# Swapping antibody residues against a sulfur carrier protein

The target was the molybdopterin synthase sulfur carrier subunit from Gammaproteobacteria: MITVLFFAKYRELLGTEQLQLEAESFSSVRDIAQHLSQQGSEWHSIFEQANTMVAVNQKMAKLDSPIQDGDELAFFPPVTGG

The starting binder was an antibody Fv: VH: QVQLVQSGAEVKKPGSSVKVSCKASGYSSEVAIIHWVRQAPGQGLEWIGYIFPAVGYIEYNQKFKDKATITADESTNTAYMELSSLRSEDTAVYYCARIGKKSSYWGQGTLVTVSS VL: DIQMTQSPSTLSASVGDRVTITCSASSSVSSLHWYQQKPGKAPKLLIYTTSKLASGVPARFSGSGSGTEFTLTISSLQPDDFATYYCHQNYGLRLTFGQGTKVEVK

Co-folded model of the target and the binder:
């Protein structure tokens, strides 16, 4: 299983803070992002933005980063005006 | 390999505060999520909260939201936890940790003793 | 918040014994982790994702379970295994620990 986490405004927009996905269906962050973007308009809007950040196992990652069973992804917006 | 080095033991009076530091080394280019966990003498582990410095996101256990303040300095790879209004029941070993799904790295612990 | 309850709280055993520790969650969790802690030391990850051994953990340790019920088993207790064991789960990045199970010499 792959765990996908959402933070900040993404957590609020989607109404969930995590999902579990079957690892066999995905080989890269891009595969996961494409799958999630098909879940609805709010999901699509998050993954259409070029500045959405992703981490894999607490390391900054990119869309072509590989995914393995047991991996944990985090999707989050860029640093807010804080 | 990651190492987390915490500041030394503290002896404090009731009503005072303490700030514990946790410096990460071993690989400095990675974004770290740092958890804080305490263990009172003879007791189990209690999660206090975490900080995700890259996003500036912090989450606390409700029990500790008015007791602990977690911060980080990314330029020094150091996380901090300040405990306020100390009471004798705050006497514990305080750990910082990076807790992932496949691995975990823990600091050596910082004993905070609160006594009159 | 999910509550984690371990059983037993203390277990007396001899070298060579089969040891079983259970962890019950107040609601369903997708996976559970086990930590080992010796006196004066930080906890050490033992089992991750219910059943997978962390690096360097001997094969005598195993984990199983799903939903709300999880088990840590030591097939043949060794002197190095007298310690306190904690189950642990994370929901997102929020952590919950069981109260611990102390395994001590009989």

The site spanned strands bearing L5, F7, Q18 and F76, the helix residue R11, and loops including N57–M60 and Q68–D71. Binder residues carry H: (heavy) or L: (light) and are numbered sequentially along each chain, while target residues have no prefix. All structures and binding effects were computed, not measured.

The starting Fv, which had no reliably predicted placement on the target, was the first working design. Each candidate was built from the working design and compared with it.

## H: I to Q at position 33; L: Y to Q at position 91, G to N at position 92

With these swaps in place, the binder was predicted to bind worse. They put polar amides into CDR-H1 and CDR-L3, but neither version docked convincingly, so contacts offered no explanation.

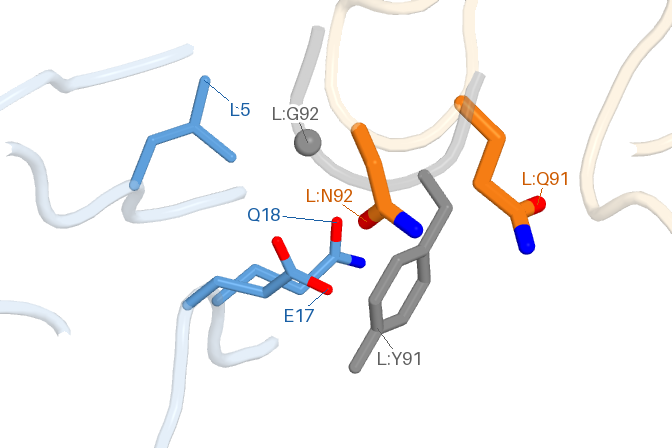
L:G92 to N and L:Y91 to Q near target L5, E17 and Q18, with old side chains gray, new ones orange and target residues blue. In every panel, a dashed line is a polar contact in that particular model; the text follows the consensus of the predictions, so the two can differ.

## H: Y to R at position 57

For Y to R in CDR-H2, the computed consequence was weaker binding. A flexible cation replaced an aromatic ring, and the binder's placement stayed uncertain.

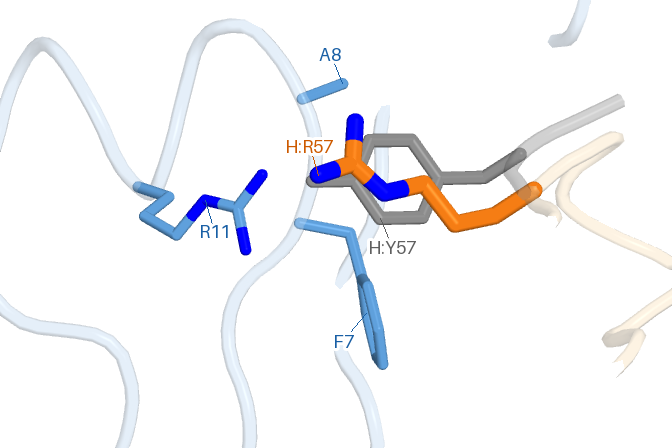
H:Y57 to R near target F7, A8 and R11.

## H: I to T at position 99

Against the target, the T form was modelled to perform worse than the working design. This smaller, more polar CDR-H3 residue left no dependable contacts to interpret.

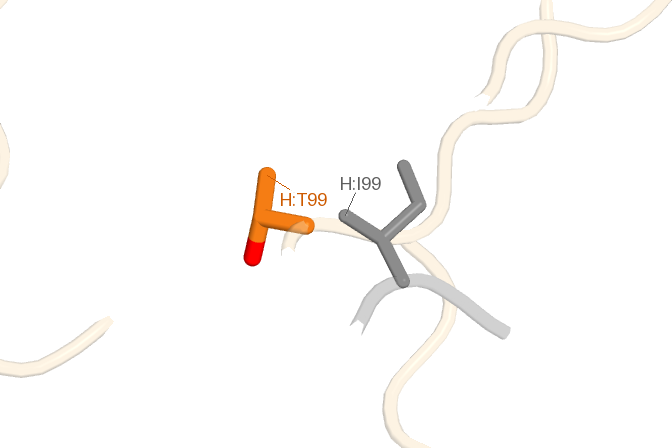
H:I99 to T, with no target residue close enough to draw.

## H: K to L at position 101; L: Y to T at position 91, G to S at position 92

When these swaps were introduced, predicted binding weakened. CDR-H3 lost a charge and CDR-L3 took two small hydroxyl side chains, without settling the binder on the target.

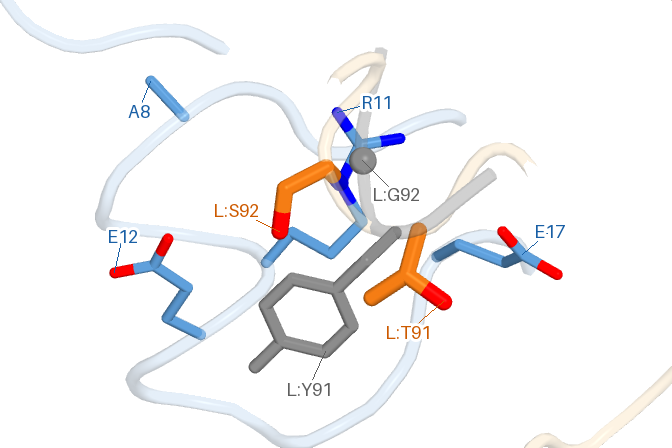
L:G92 to S and L:Y91 to T near target A8, R11, E12 and E17, with the old binder laid onto the new pose.

## L: S to A at position 30, Y to D at position 91, L to F at position 93

This variant was expected to bind worse. CDR-L1 lost a hydroxyl while CDR-L3 gained an acid and a phenyl ring, and docking remained unresolved. The starting Fv stayed the working design.

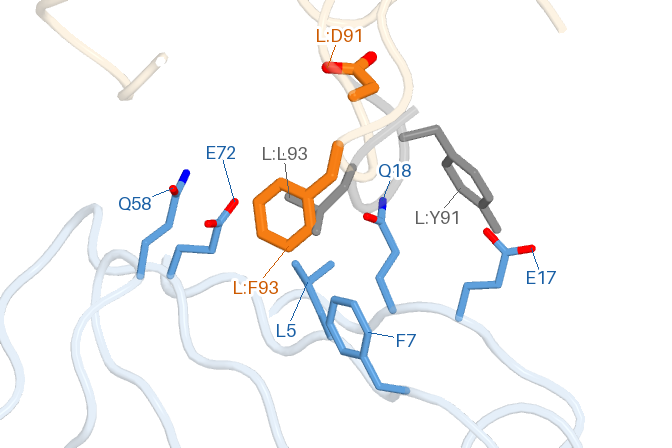
L:L93 to F and L:Y91 to D near target L5, F7, E17 and Q18.

## H: Y to H at position 57

The predicted interaction of the histidine variant gained greatly in strength, and it became the working design. A well-defined complex emerged, with H:H57 resting against F7 and F76. Its compact ring plausibly fitted this aromatic patch better than the larger tyrosine or the long, charged arginine.

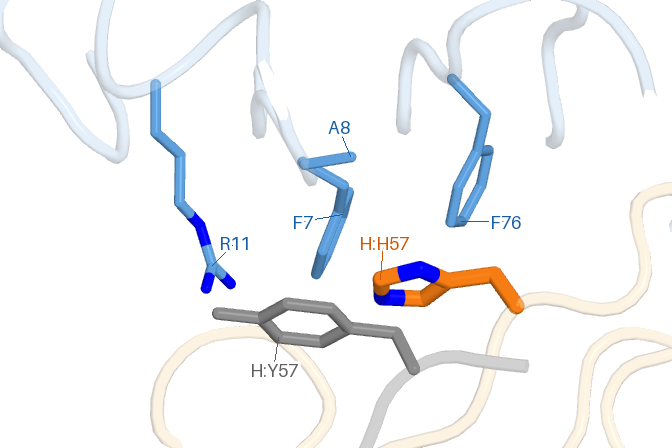
H:Y57 to H near target F7, A8, R11 and F76.

## H: Y to Q at position 50, V to L at position 55, K to N at position 101

With these swaps, the binder was predicted to bind far worse, and its defined placement vanished. H:Y50 had grazed F7, and H:V55 had lain against M53 and F76. H:K101 had touched N57 and G70, hydrogen-bonded to the D69 backbone and formed a salt bridge with D71. No single swap could be blamed.

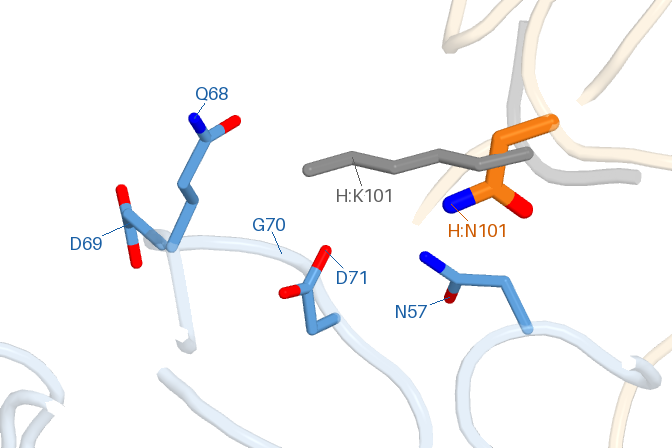
H:K101 to N near target N57 and Q68–D71.

## H: A to P at position 32, H to Y at position 57, K to G at position 101

The computed consequence here was much weaker binding, with no trustworthy docking. Proline constrained the backbone where H:A32 had met K59, and glycine removed the side chain that paired with D71. Restoring tyrosine at H:57 undid the earlier gain and may have been enough by itself.

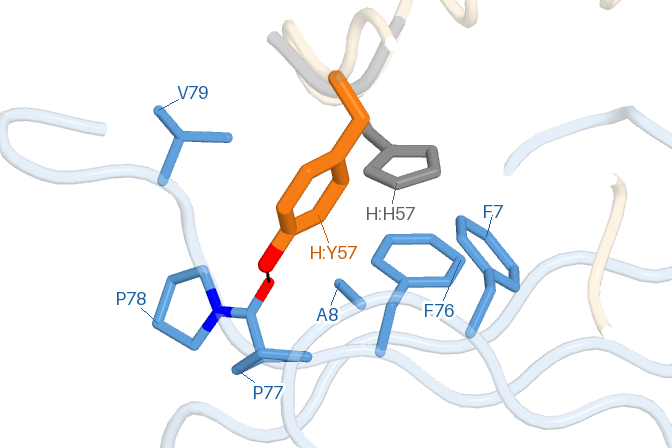
H:H57 to Y near target F7, A8, F76 and V79.

## H: V to Y at position 31, V to F at position 55, R to Y at position 98

This form performed far below the working design in the predictions. H:V31 had nestled against M60 with a backbone hydrogen bond, H:V55 had met M53 and F76, and H:R98 had brushed K59. Three new aromatic rings may have crowded the interface, though the complex became too uncertain to tell.

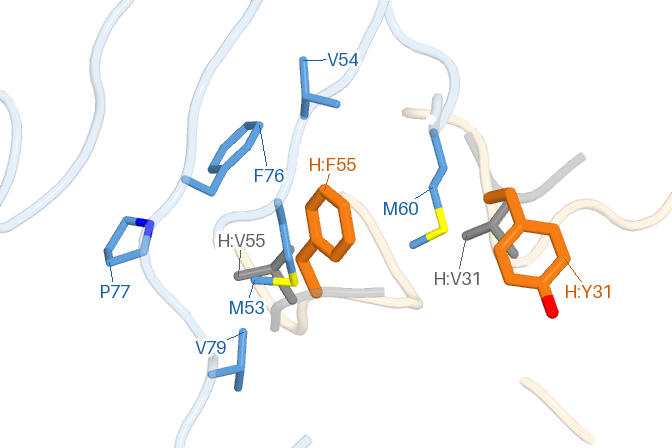
H:V55 to F and H:V31 to Y near target M53, M60, F76 and V79.

## H: H to M at position 57, E to Q at position 59; L: Y to K at position 91

When these swaps went in, modelled binding fell sharply and the docking became unreliable. H:E59 had only skimmed F7 and R11, as had L:Y91 with E17 and Q18. Losing the histidine ring against F7 and F76 was a plausible cause, but both other swaps altered charge.

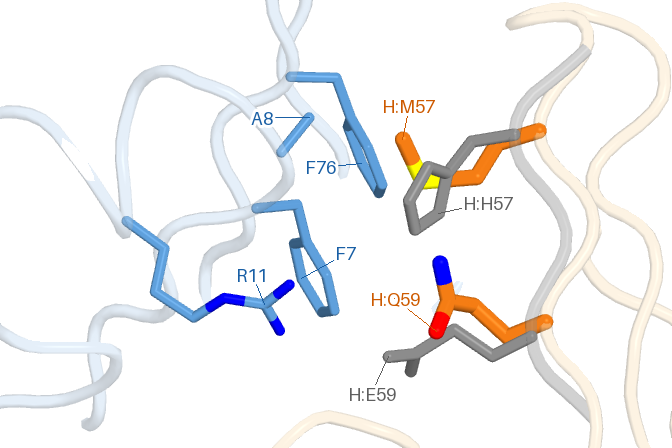
H:H57 to M and H:E59 to Q near target F7, R11 and F76.

## H: A to V at position 54

The valine variant was predicted to bind worse. In CDR-H2, alanine had lightly touched M53, M60 and V79; valine pressed against V79, and the binder shifted. H:V31 gained contact with Q58 and K59, and H:F52 with F7. However, H:E30 lost its salt bridge to K59, H:A32 its contact with K59, and H:V31 its backbone bond to M60. Apparently the gains did not repay those losses.

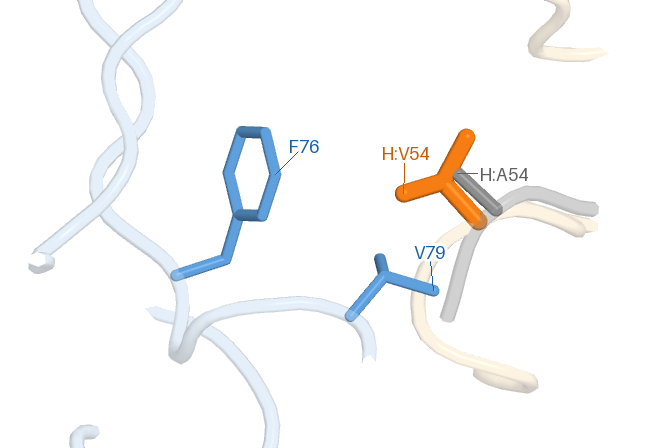
H:A54 to V near target F76 and V79, with the old binder laid onto the new pose.

## H: I to V at position 33, H to K at position 57; L: L to R at position 93

This candidate's computed interaction lost much of its strength, along with any clear placement. H:I33 had held Q58 through close contact and a backbone hydrogen bond, while L:L93 had lain against F7 and Q58. Two cations replaced residues touching F7, probably a poor match for its nonpolar ring.

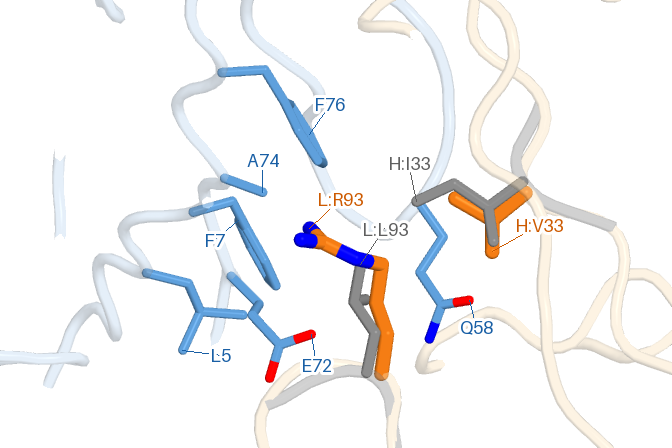
L:L93 to R and H:I33 to V near target L5, F7, Q58 and F76, with the variant laid onto the earlier pose.

## H: V to N at position 55, H to Y at position 57; L: L to G at position 93

With these swaps, the binder was expected to bind far worse and no longer docked convincingly. All three original residues had covered F7 or F76. A polar amide, the returning tyrosine and a missing side chain likely disrupted that cover.

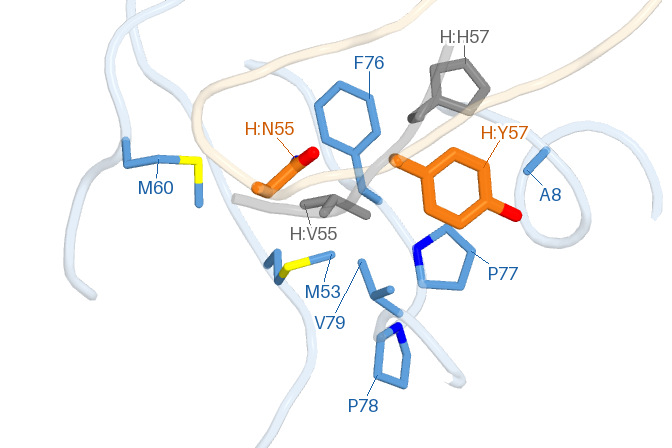
H:H57 to Y and H:V55 to N near target M53, M60, F76 and V79.

## H: A to I at position 54, V to I at position 55, K to N at position 101

The predicted consequence was improved binding, and this candidate became the working design. H:I54 reached F76 as well as V79, and H:I55 met F7 and F76 in place of M53 and F76. H:N101 traded lysine's salt bridge for hydrogen bonds to T3 and the G70 backbone, plus contact with E72.

The binder shifted, losing the same K59 and M60 interactions as with valine at H:54, while H:V31 gained A55, Q58 and K59. Fuller hydrophobic cover may have offset the losses this time, although no swap was isolated. Asparagine at H:101 had also appeared in a much weaker candidate, so its own value remained unclear.

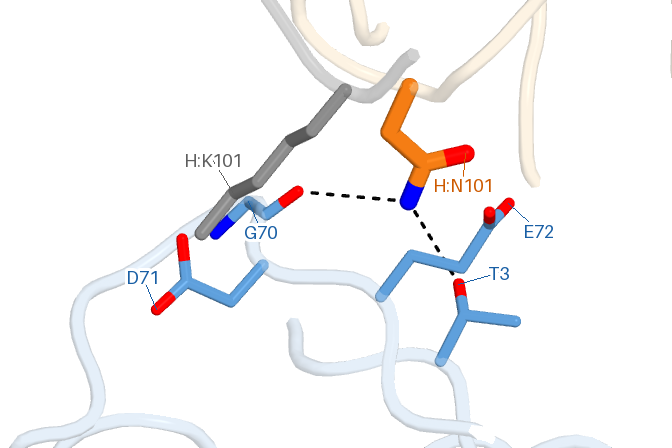
H:K101 to N near target T3, G70, D71 and E72, with the old binder laid onto the new pose.

## H: E to D at position 30, G to N at position 56; L: G to A at position 92

This form was modelled to outperform the working design and replaced it. H:D30 formed a salt bridge with K59, which the longer glutamate had stopped reaching. L:A92 kept the backbone hydrogen bond to Q18 and added contact with E17. H:56 made no lasting contact before or after.

Elsewhere, L:R94 paired with E17, though it also approached the like-charged R11, as H:E59 did E17. The new salt bridges plausibly helped, but credit belonged to the swaps as a group.

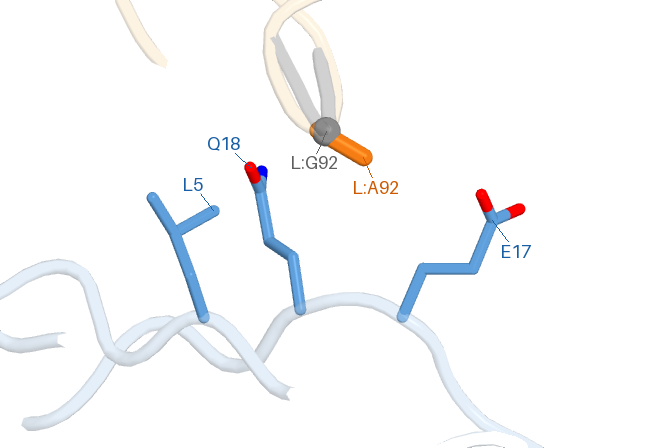
L:G92 to A near target L5, E17 and Q18.

## L: S to N at position 31

When S to N was introduced into CDR-L1, predicted binding was essentially unchanged. Serine had made no persistent contact and asparagine only brushed Q20, suggesting a peripheral position. The swap was not kept.

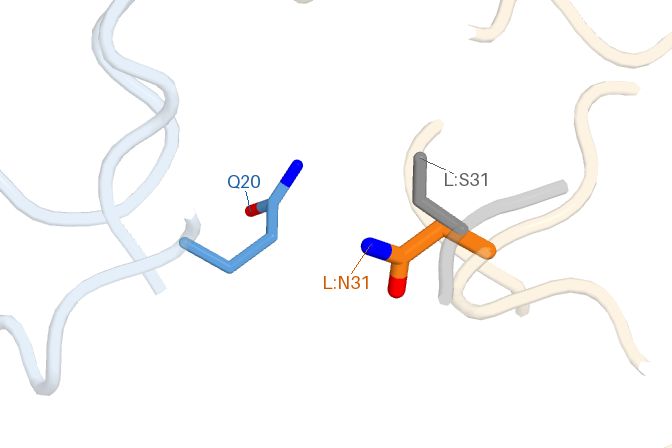
L:S31 to N near target Q20.

## L: L to A at position 95

The alanine variant was expected to bind about as well. Neither residue at this CDR-L3 position engaged the target steadily, and L:S30 lost its contact with Q20 at no evident cost. The working design stayed as it was.

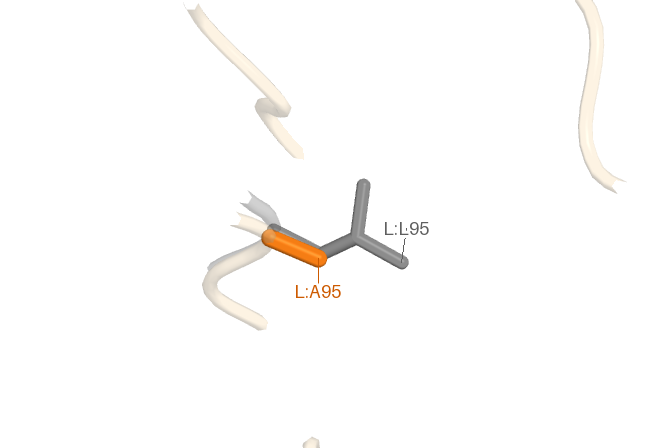
L:L95 to A, with no target residue close enough to draw.

## The resulting design and the target's preferences

The best design carried H:D30, H:I54, H:I55, H:N56, H:H57, H:N101 and L:A92, and was predicted to bind far better than the start, with a well-defined interface: VH: QVQLVQSGAEVKKPGSSVKVSCKASGYSSDVAIIHWVRQAPGQGLEWIGYIFPIINHIEYNQKFKDKATITADESTNTAYMELSSLRSEDTAVYYCARIGNKSSYWGQGTLVTVSS VL: DIQMTQSPSTLSASVGDRVTITCSASSSVSSLHWYQQKPGKAPKLLIYTTSKLASGVPARFSGSGSGTEFTLTISSLQPDDFATYYCHQNYALRLTFGQGTKVEVK

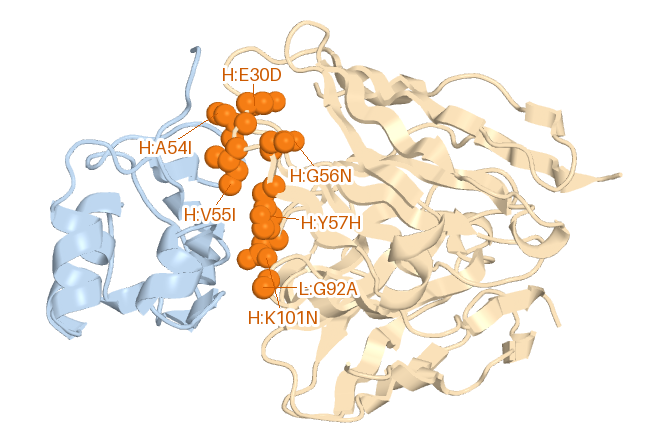
The whole final complex, with the target pale blue, the binder pale orange and side chains that differ from the start as orange spheres.

The predictions favored a closely fitted cover over target F7, F76 and V79: aromatic rings at H:50 and H:52, isoleucines at H:54 and H:55, leucine at L:93 and, above all, histidine at H:57, the only swap that helped alone. Beside this patch, Q58 was held by hydrogen bonds from H:R98 and the backbones of H:V31, H:I33 and H:I99.

Around the rim, the favored design matched charges, with H:D30 facing K59, H:E59 facing R11, L:R94 facing E17, H:K102 facing D71 and L:K52 facing D69. Neutral H:N101 bonded to T3 and G70, and small L:A92 sat beside E17 and Q18.

The predictions argued against tyrosine or arginine at H:57, valine alone at H:54, and combinations that put bulky rings or positive charges in place of the aliphatic contact residues. The swaps tried at L:31 and L:95 offered nothing.